# Mutations in a helical minibinder against ribosomal protein uL24

The starting design was a 68-residue minibinder that set its first and third helices against large ribosomal subunit protein uL24. All structures and effects on binding described here were predicted by computation, not measured.

Target sequence: MSKQPRKQRKALYTAPLHKRHNSMSVHLSDDLKEEFNRRSFPVRKGDSVEIVRGDFRGTEGKVEGVDLKNYRVLVDGASSQKQDGSKLYQPIHPSNLVLTEIYLDDERRNQALNRKV

Starting design: QESLAVQLYRGMMAMLRRLRRIRSRREAERAVEEFLRYIRRRYAGEDVEEAVRRIRRIFRRNIRRRFQ

Folding the sequences together gives this model.
């Protein structure tokens, strides 16, 4: 038995992924809207997106990472080069993106896309 | 990536990428029909007719938007 009830209560209250974003949704392109009959879908590494606002507007690229903590997406082509030749990605807010291709790495994601059936 | 649905989606996306590079409406329409025939042959023995109708609709709308 814990001698510090406040610590136990805090653990119960601070285990809630439900208070944080578990996913980051991006609007679908017209073709994908037709295919999946929905307006948006959680983006993840491997998807293809187009940047539709900001300094990189018009860039199409693959998602290299998703930063749920800062609510930002790293897109190939939205980067600058560091002194040593490595890339420094400019994080992009998902409202500035449109999904152009969803990377289906397994059946689970396909089922999530088609949930409305 | 074994399911029929995933395989059809991947084929559809590859075809959508190809359609962006085709500059003639007639060639685009021909390419779509060739793809749908391939789907029917490739998955003979599966009931793909609903998927074929859906995919054709998507491609026709894509072509319509692109070529006005």
């Amino acid at each position: 038995m814990s001698k510090q009830p406040r610590k136990q209560r805090k653990a119960l209250y601070t285990a809630p992924l439900h208070k944080r974003h578990n996913s980051m949704s991006v609007h679908l392109s017209d073709d994908l809207k037709e295919e999946f009959n929905r307006r948006s879908f959680p983006v993840r590494k491997g998807d293809s997106v187009e940047i539709v606002r900001g300094d990189f507007r018009g860039t199409e690229g693959k998602v290299e990472g998703v930063d749920l903590k800062n609510y930002r997406v790293l897109v190939d082509g939205a980067s600058s080069q560091k002194q040593d030749g490595s890339k420094l990605y400019q994080p992009i807010h998902p409202s500035n993106l449109v999904l152009t291709e969803i990377y289906l790495d397994d059946e689970r994601r396909n089922q999530a896309l088609n949930r409305k059936v | 990536q074994e399911s029929l649905a995933v395989q059809l989606y991947r084929g559809m996306m590859a075809m959508l990428r190809r359609l962006r590079r085709i500059r003639s409406r007639r060639e685009a329409e021909r390419a779509v029909e060739e793809f749908l025939r391939y789907i029917r042959r490739r998955y003979a023995g599966e009931d793909v007719e609903e998927a074929v109708r859906r995919i054709r609709r998507i491609f026709r709308r894509n072509i319509r938007r692109r070529f006005q």

On binder helix 1, Y9 lay against target F36, I102 and L104, while Y9 and R10 hydrogen-bonded to the backbone of I102 and L104, respectively. Binder V6, M12, M13 and L16 added packing, and R17 and R20 formed salt bridges with target E101 and E60. On helix 3, R54, I58, R61, N62 and R65 faced an acidic target helix bearing D31, E34 and E35.

## Contacts with the acidic surface

The first candidate, R20->K in binder helix 1, was superior to the starting design by the score. Lysine kept the salt bridge to target E60, and binder R65 gained packing against target D30. Either basic side chain complements glutamate, so the local contact did not explain the preference. This candidate became the current lead.

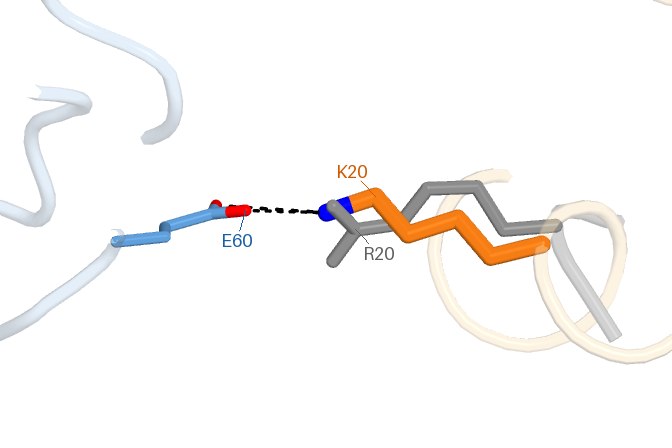
Binder mutation R20->K is shown near target E60, with the old side chain gray, the new one orange and the target residue blue. In every panel, a dashed line is a polar contact in that particular model; the text goes by what most predictions agree on, which may be fewer bonds.

R65->I in helix 3 was predicted to weaken binding greatly. The arginine had rested against target D30 and formed salt bridges with D30 and D31; with isoleucine, the binder could not be placed reliably. A short nonpolar side chain cannot pair with carboxylates, which probably accounted for the result.

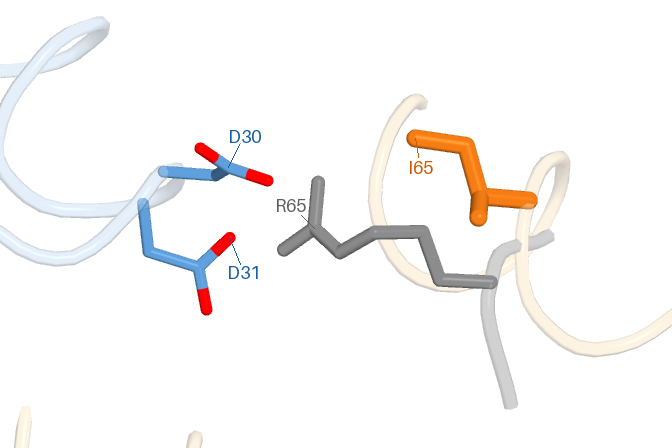
Binder mutation R65->I is shown with target D30 and D31.

With I58->W, also in helix 3, the design was far less likely to bind, by the model. Isoleucine had fitted against target D31, E34 and E35, whereas the mutant had no dependable bound arrangement. The indole was plausibly too bulky for the space between the helices.

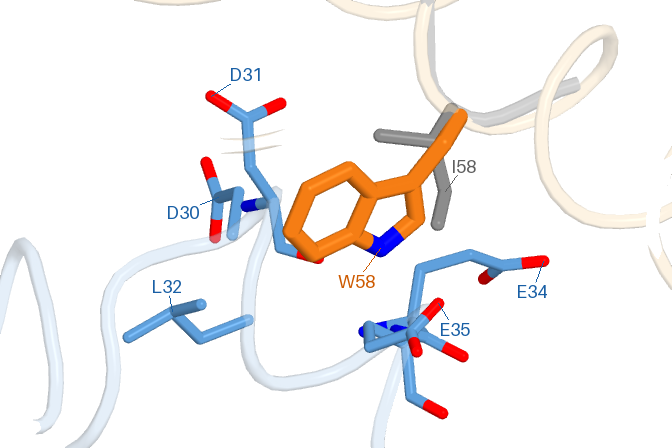
The I58->W candidate is overlaid on the earlier design's pose, with target D30, D31, L32, E34 and E35.

R66->L in helix 3 gave a predicted gain and was carried forward. Neither residue made a persistent target contact, but the interface shifted elsewhere. Binder Y9 gained packing with target E35, as did R54 with E34, and R61 gained a salt bridge to D31. Binder L16, I58 and R65 lost packing against target D31, E35 and D30, respectively. Leucine may have acted indirectly, by altering how helix 3 sat.

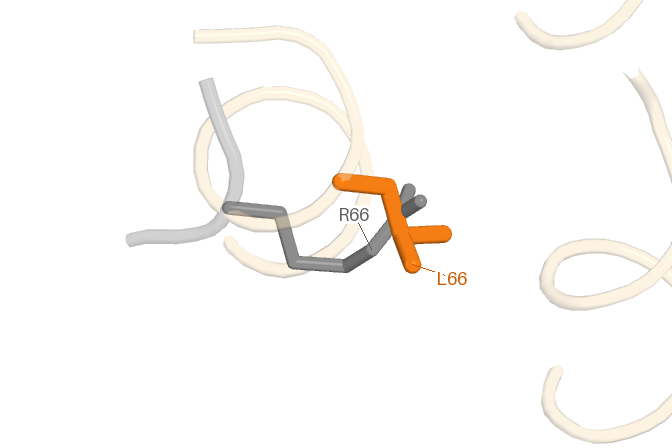
Binder mutation R66->L is shown, with no target residue close enough to draw.

## The helix 1 face

V6->I left predicted binding essentially unchanged. Valine had touched target N110, and the larger isoleucine reached L104 as well. The added nonpolar contact brought no evident benefit, and the current lead kept valine.

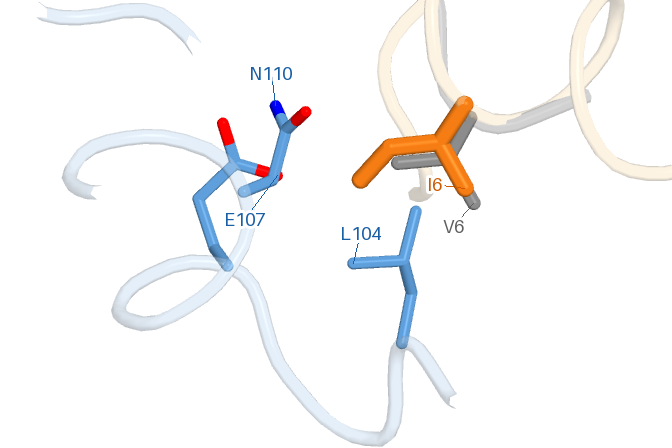
Binder mutation V6->I is shown with target L104, E107 and N110.

The neighbouring mutation A5->F was inferior by the score. Alanine had only grazed target V117, while phenylalanine lay against F36, L113 and N114. Packing against target E35 was lost by binder Y9 and regained by I58. The ring may have disturbed Y9, which also used target F36, so covering more surface did not in itself help.

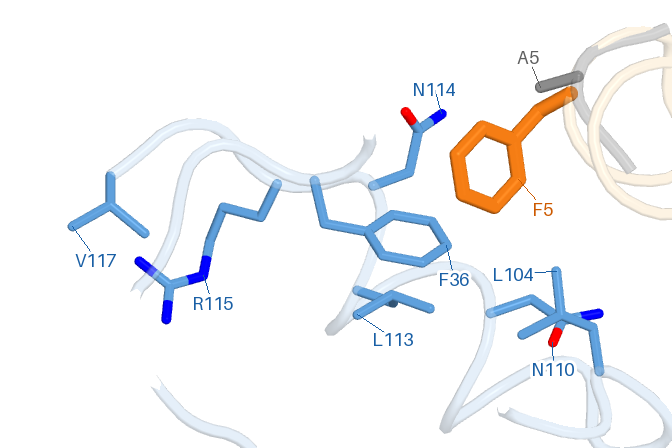
Binder mutation A5->F is shown among target residues including F36, L113, N114 and V117.

A large predicted loss followed M13->Q. Glutamine lay against target E101 just as methionine had, so the contacts alone offered no explanation. One possibility is that a partly enclosed amide gave up its interactions with water without adequate compensation.

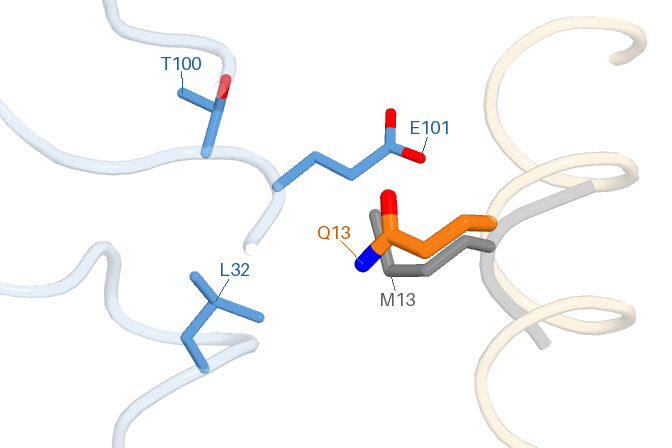
Binder mutation M13->Q is shown with target L32, T100 and E101.

## The target's acidic helix and L104 loop

R61->A in binder helix 3 was predicted to weaken binding. Arginine had bridged target D31 and E34, whereas alanine made no lasting contact. Removing a positive charge from between these acids was the likely cost.

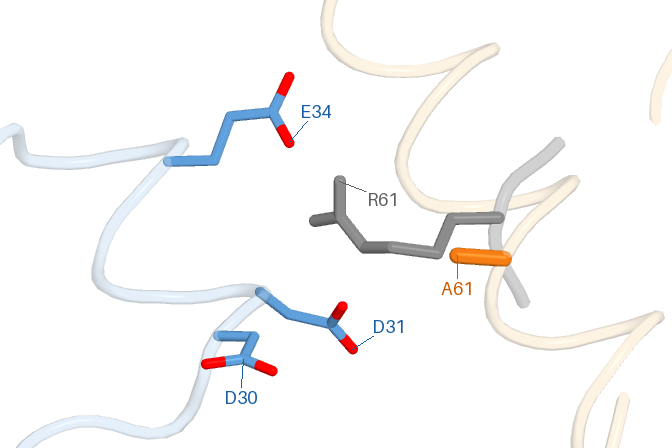
Binder mutation R61->A is shown with target D30, D31 and E34.

The candidate carrying R10->L in helix 1 was far inferior by the score. Arginine had hydrogen-bonded to the backbone of target L104, and the mutant yielded no trustworthy complex. Leucine has no side-chain donor, which suggested that this bond helped to anchor helix 1 on the loop.

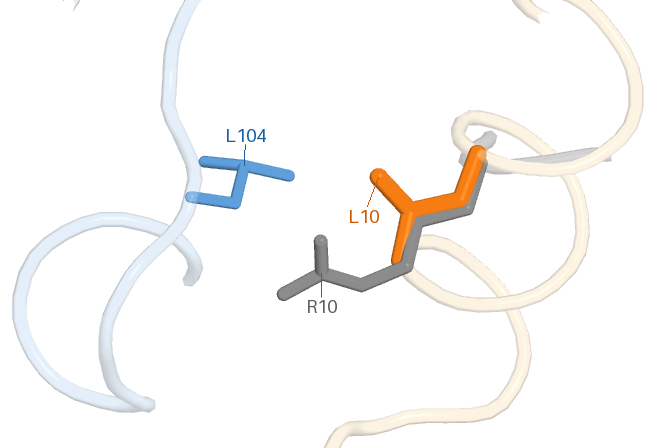
The R10->L candidate is overlaid on the earlier design's pose, with target L104.

I58->Y in helix 3 made binding much less likely, by the model. In the current lead, isoleucine sat against target D31 and E34; with tyrosine, the binder's placement became uncertain. Although its hydroxyl could in principle bond to a carboxylate, tyrosine fared like tryptophan, again suggesting too little room for a large ring.

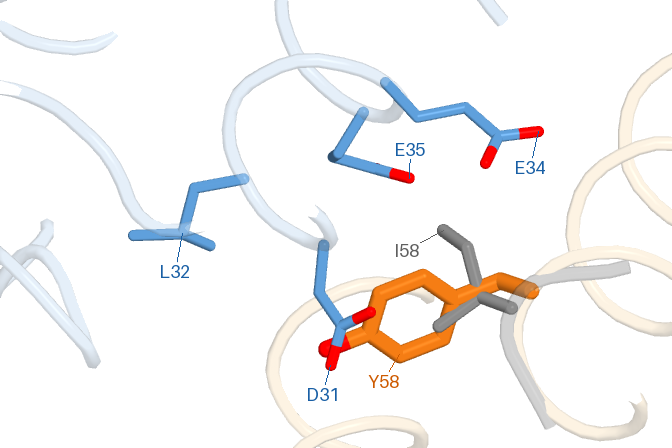
The I58->Y candidate is overlaid on the earlier design's pose, with target D31, L32, E34 and E35.

I55->H, one helical turn away, was predicted to strengthen binding. Isoleucine had not engaged the target consistently, but histidine both leaned against target E35 and hydrogen-bonded to it. The imidazole probably supplied a polar partner that a hydrocarbon side chain could not. H55 joined K20 and L66 in the current lead.

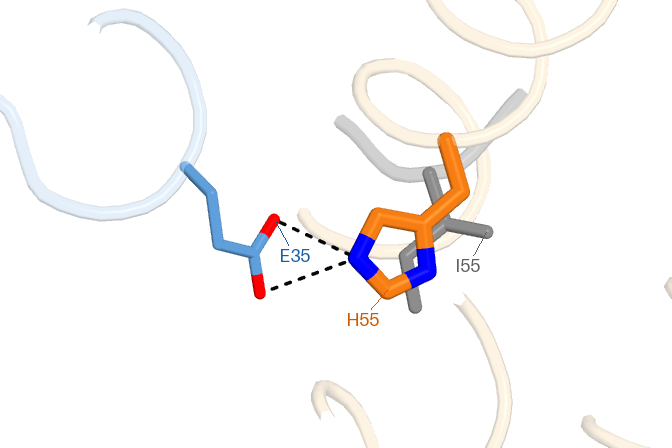
Binder mutation I55->H is shown with target E35.

## The E101 contact and the surrounding scaffold

Y38->E in binder helix 2 was about level with the current lead by the score and was not retained. Neither side chain held a contact with the target, consistent with tolerance of an added negative charge here.

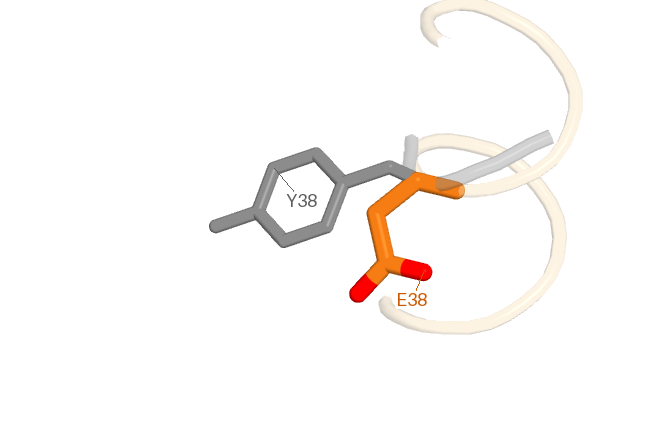
Binder mutation Y38->E is shown, with no target residue within drawing range.

In helix 1, M13->Y produced a large predicted loss. Tyrosine preserved the packing against target E101 and added a hydrogen bond to it, while binder R65 lost its salt bridge to target D30. The new bond apparently could not offset a poorer fit of the rigid ring relative to flexible methionine.

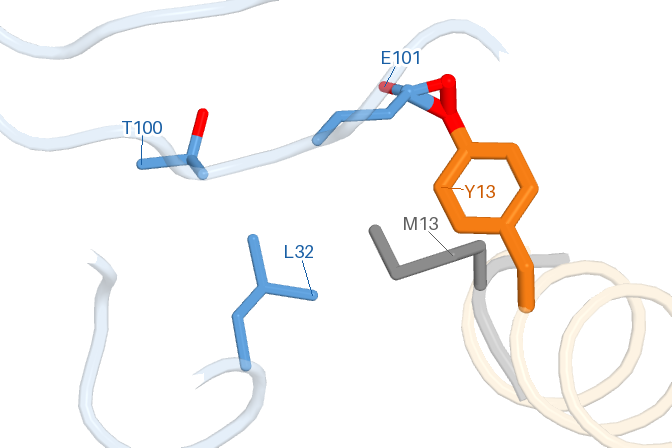
Binder mutation M13->Y is shown with target L32, T100 and E101.

R42->K in helix 2 had no appreciable effect on predicted binding. It conserved the charge at a position where neither residue engaged the target steadily, and arginine was kept.

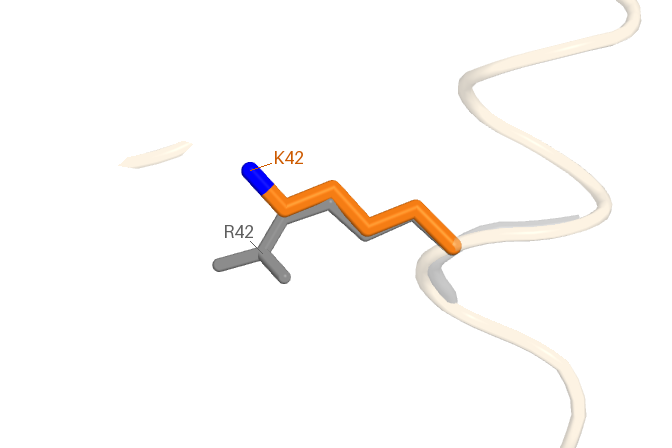
Binder mutation R42->K is shown, with no target residue near enough to include.

With R23->E in a binder loop, the design was about as likely to bind as before, by the model. Neither residue formed a stable target contact, which may explain why charge reversal was tolerated despite the acidic binding site. The mutation was not adopted.

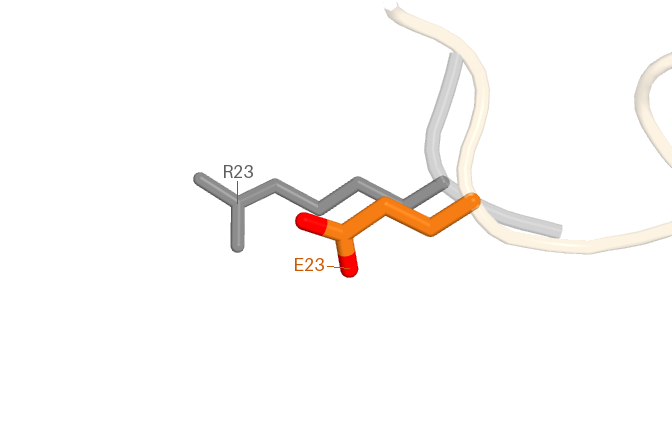
Binder mutation R23->E is shown, with no target residue close enough to appear.

G11->A in helix 1 was neutral by the score. Alanine generally favours helices more than glycine does, but neither maintained contact with the target, and any stabilisation went unreflected in the outcome. Glycine remained.

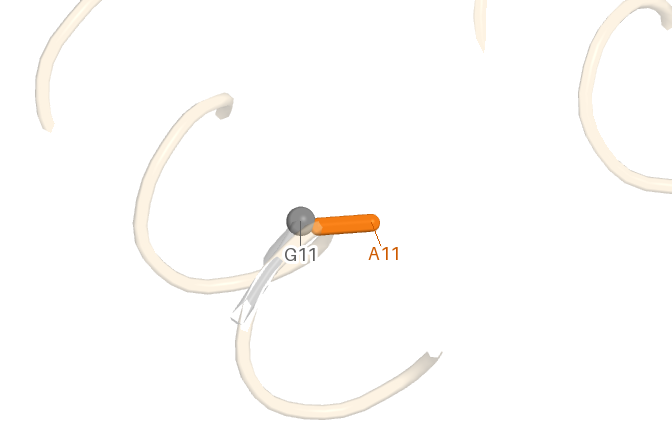
Binder mutation G11->A is shown, with the target too distant to draw.

## Side chains facing target E34 and E101

R61->K in helix 3 brought neither a predicted gain nor a loss and was not carried forward. Lysine kept the salt bridge to target E34 but not to D31, and binder R65 lost its bridge to target D30. Set beside the alanine result, this suggested that a positive charge reaching E34 mattered more than the full arginine network.

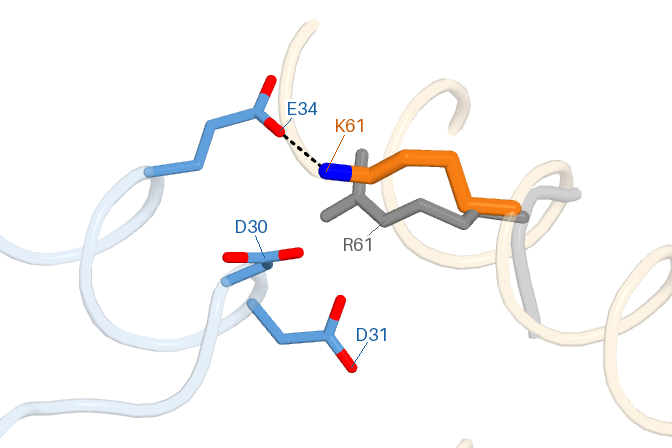
Binder mutation R61->K is shown with target D30, D31 and E34.

M13->N in helix 1 was predicted to weaken binding. Asparagine still lay against target E101, while the bridge from binder R65 to target D30 disappeared. That bridge had also gone in R61->K without penalty, making it a doubtful cause. A preference for a flexible nonpolar side chain would fit every candidate at position 13, although the contacts did not reveal why asparagine cost less than glutamine.

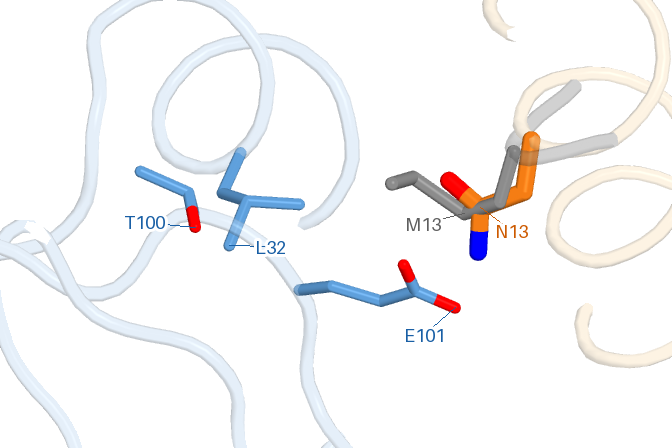
Binder mutation M13->N is shown with target L32, T100 and E101.

## The interface as a whole

The best design combined R20->K, R66->L and I55->H. It was far superior to the starting design by the score, and its interface was predicted with confidence.

Final design: QESLAVQLYRGMMAMLRRLKRIRSRREAERAVEEFLRYIRRRYAGEDVEEAVRRHRRIFRRNIRRLFQ

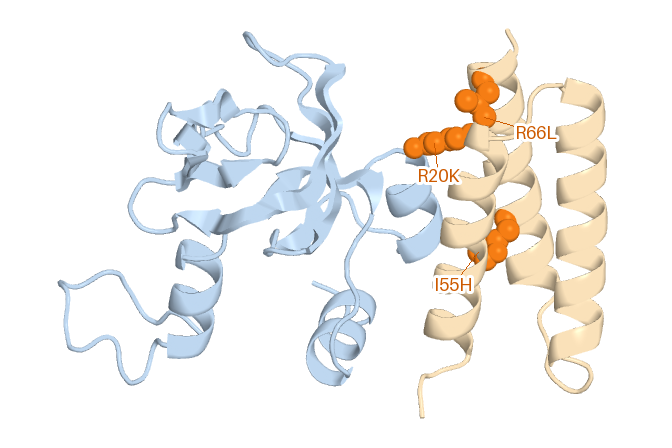
The whole final complex is shown with the target pale blue, the binder pale orange and the side chains that differ from the start as orange spheres.

Opposite the target's D30, D31, E34 and E35, the predictions favoured a basic, hydrogen-bonding face on helix 3. It comprised arginine at binder position 65, arginine or lysine at 61 and histidine at 55, around a compact isoleucine at 58. Binder R54, R57 and N62 added polar contacts but were not varied. Leucine was preferred to arginine at 66, despite lacking a steady contact of its own.

On helix 1, the predictions favoured R10 as a donor to the target's L104 backbone, methionine at 13 against target E101 and lysine at 20 opposite target E60. Binder Y9 in the hydrophobic patch, M12 against target E35 and R17 paired with target E101 also carried the interface, though none was mutated. The predictions argued against removing the positive side chains at 10, 61 or 65, placing aromatic rings at 5, 13 or 58, or putting an amide at 13.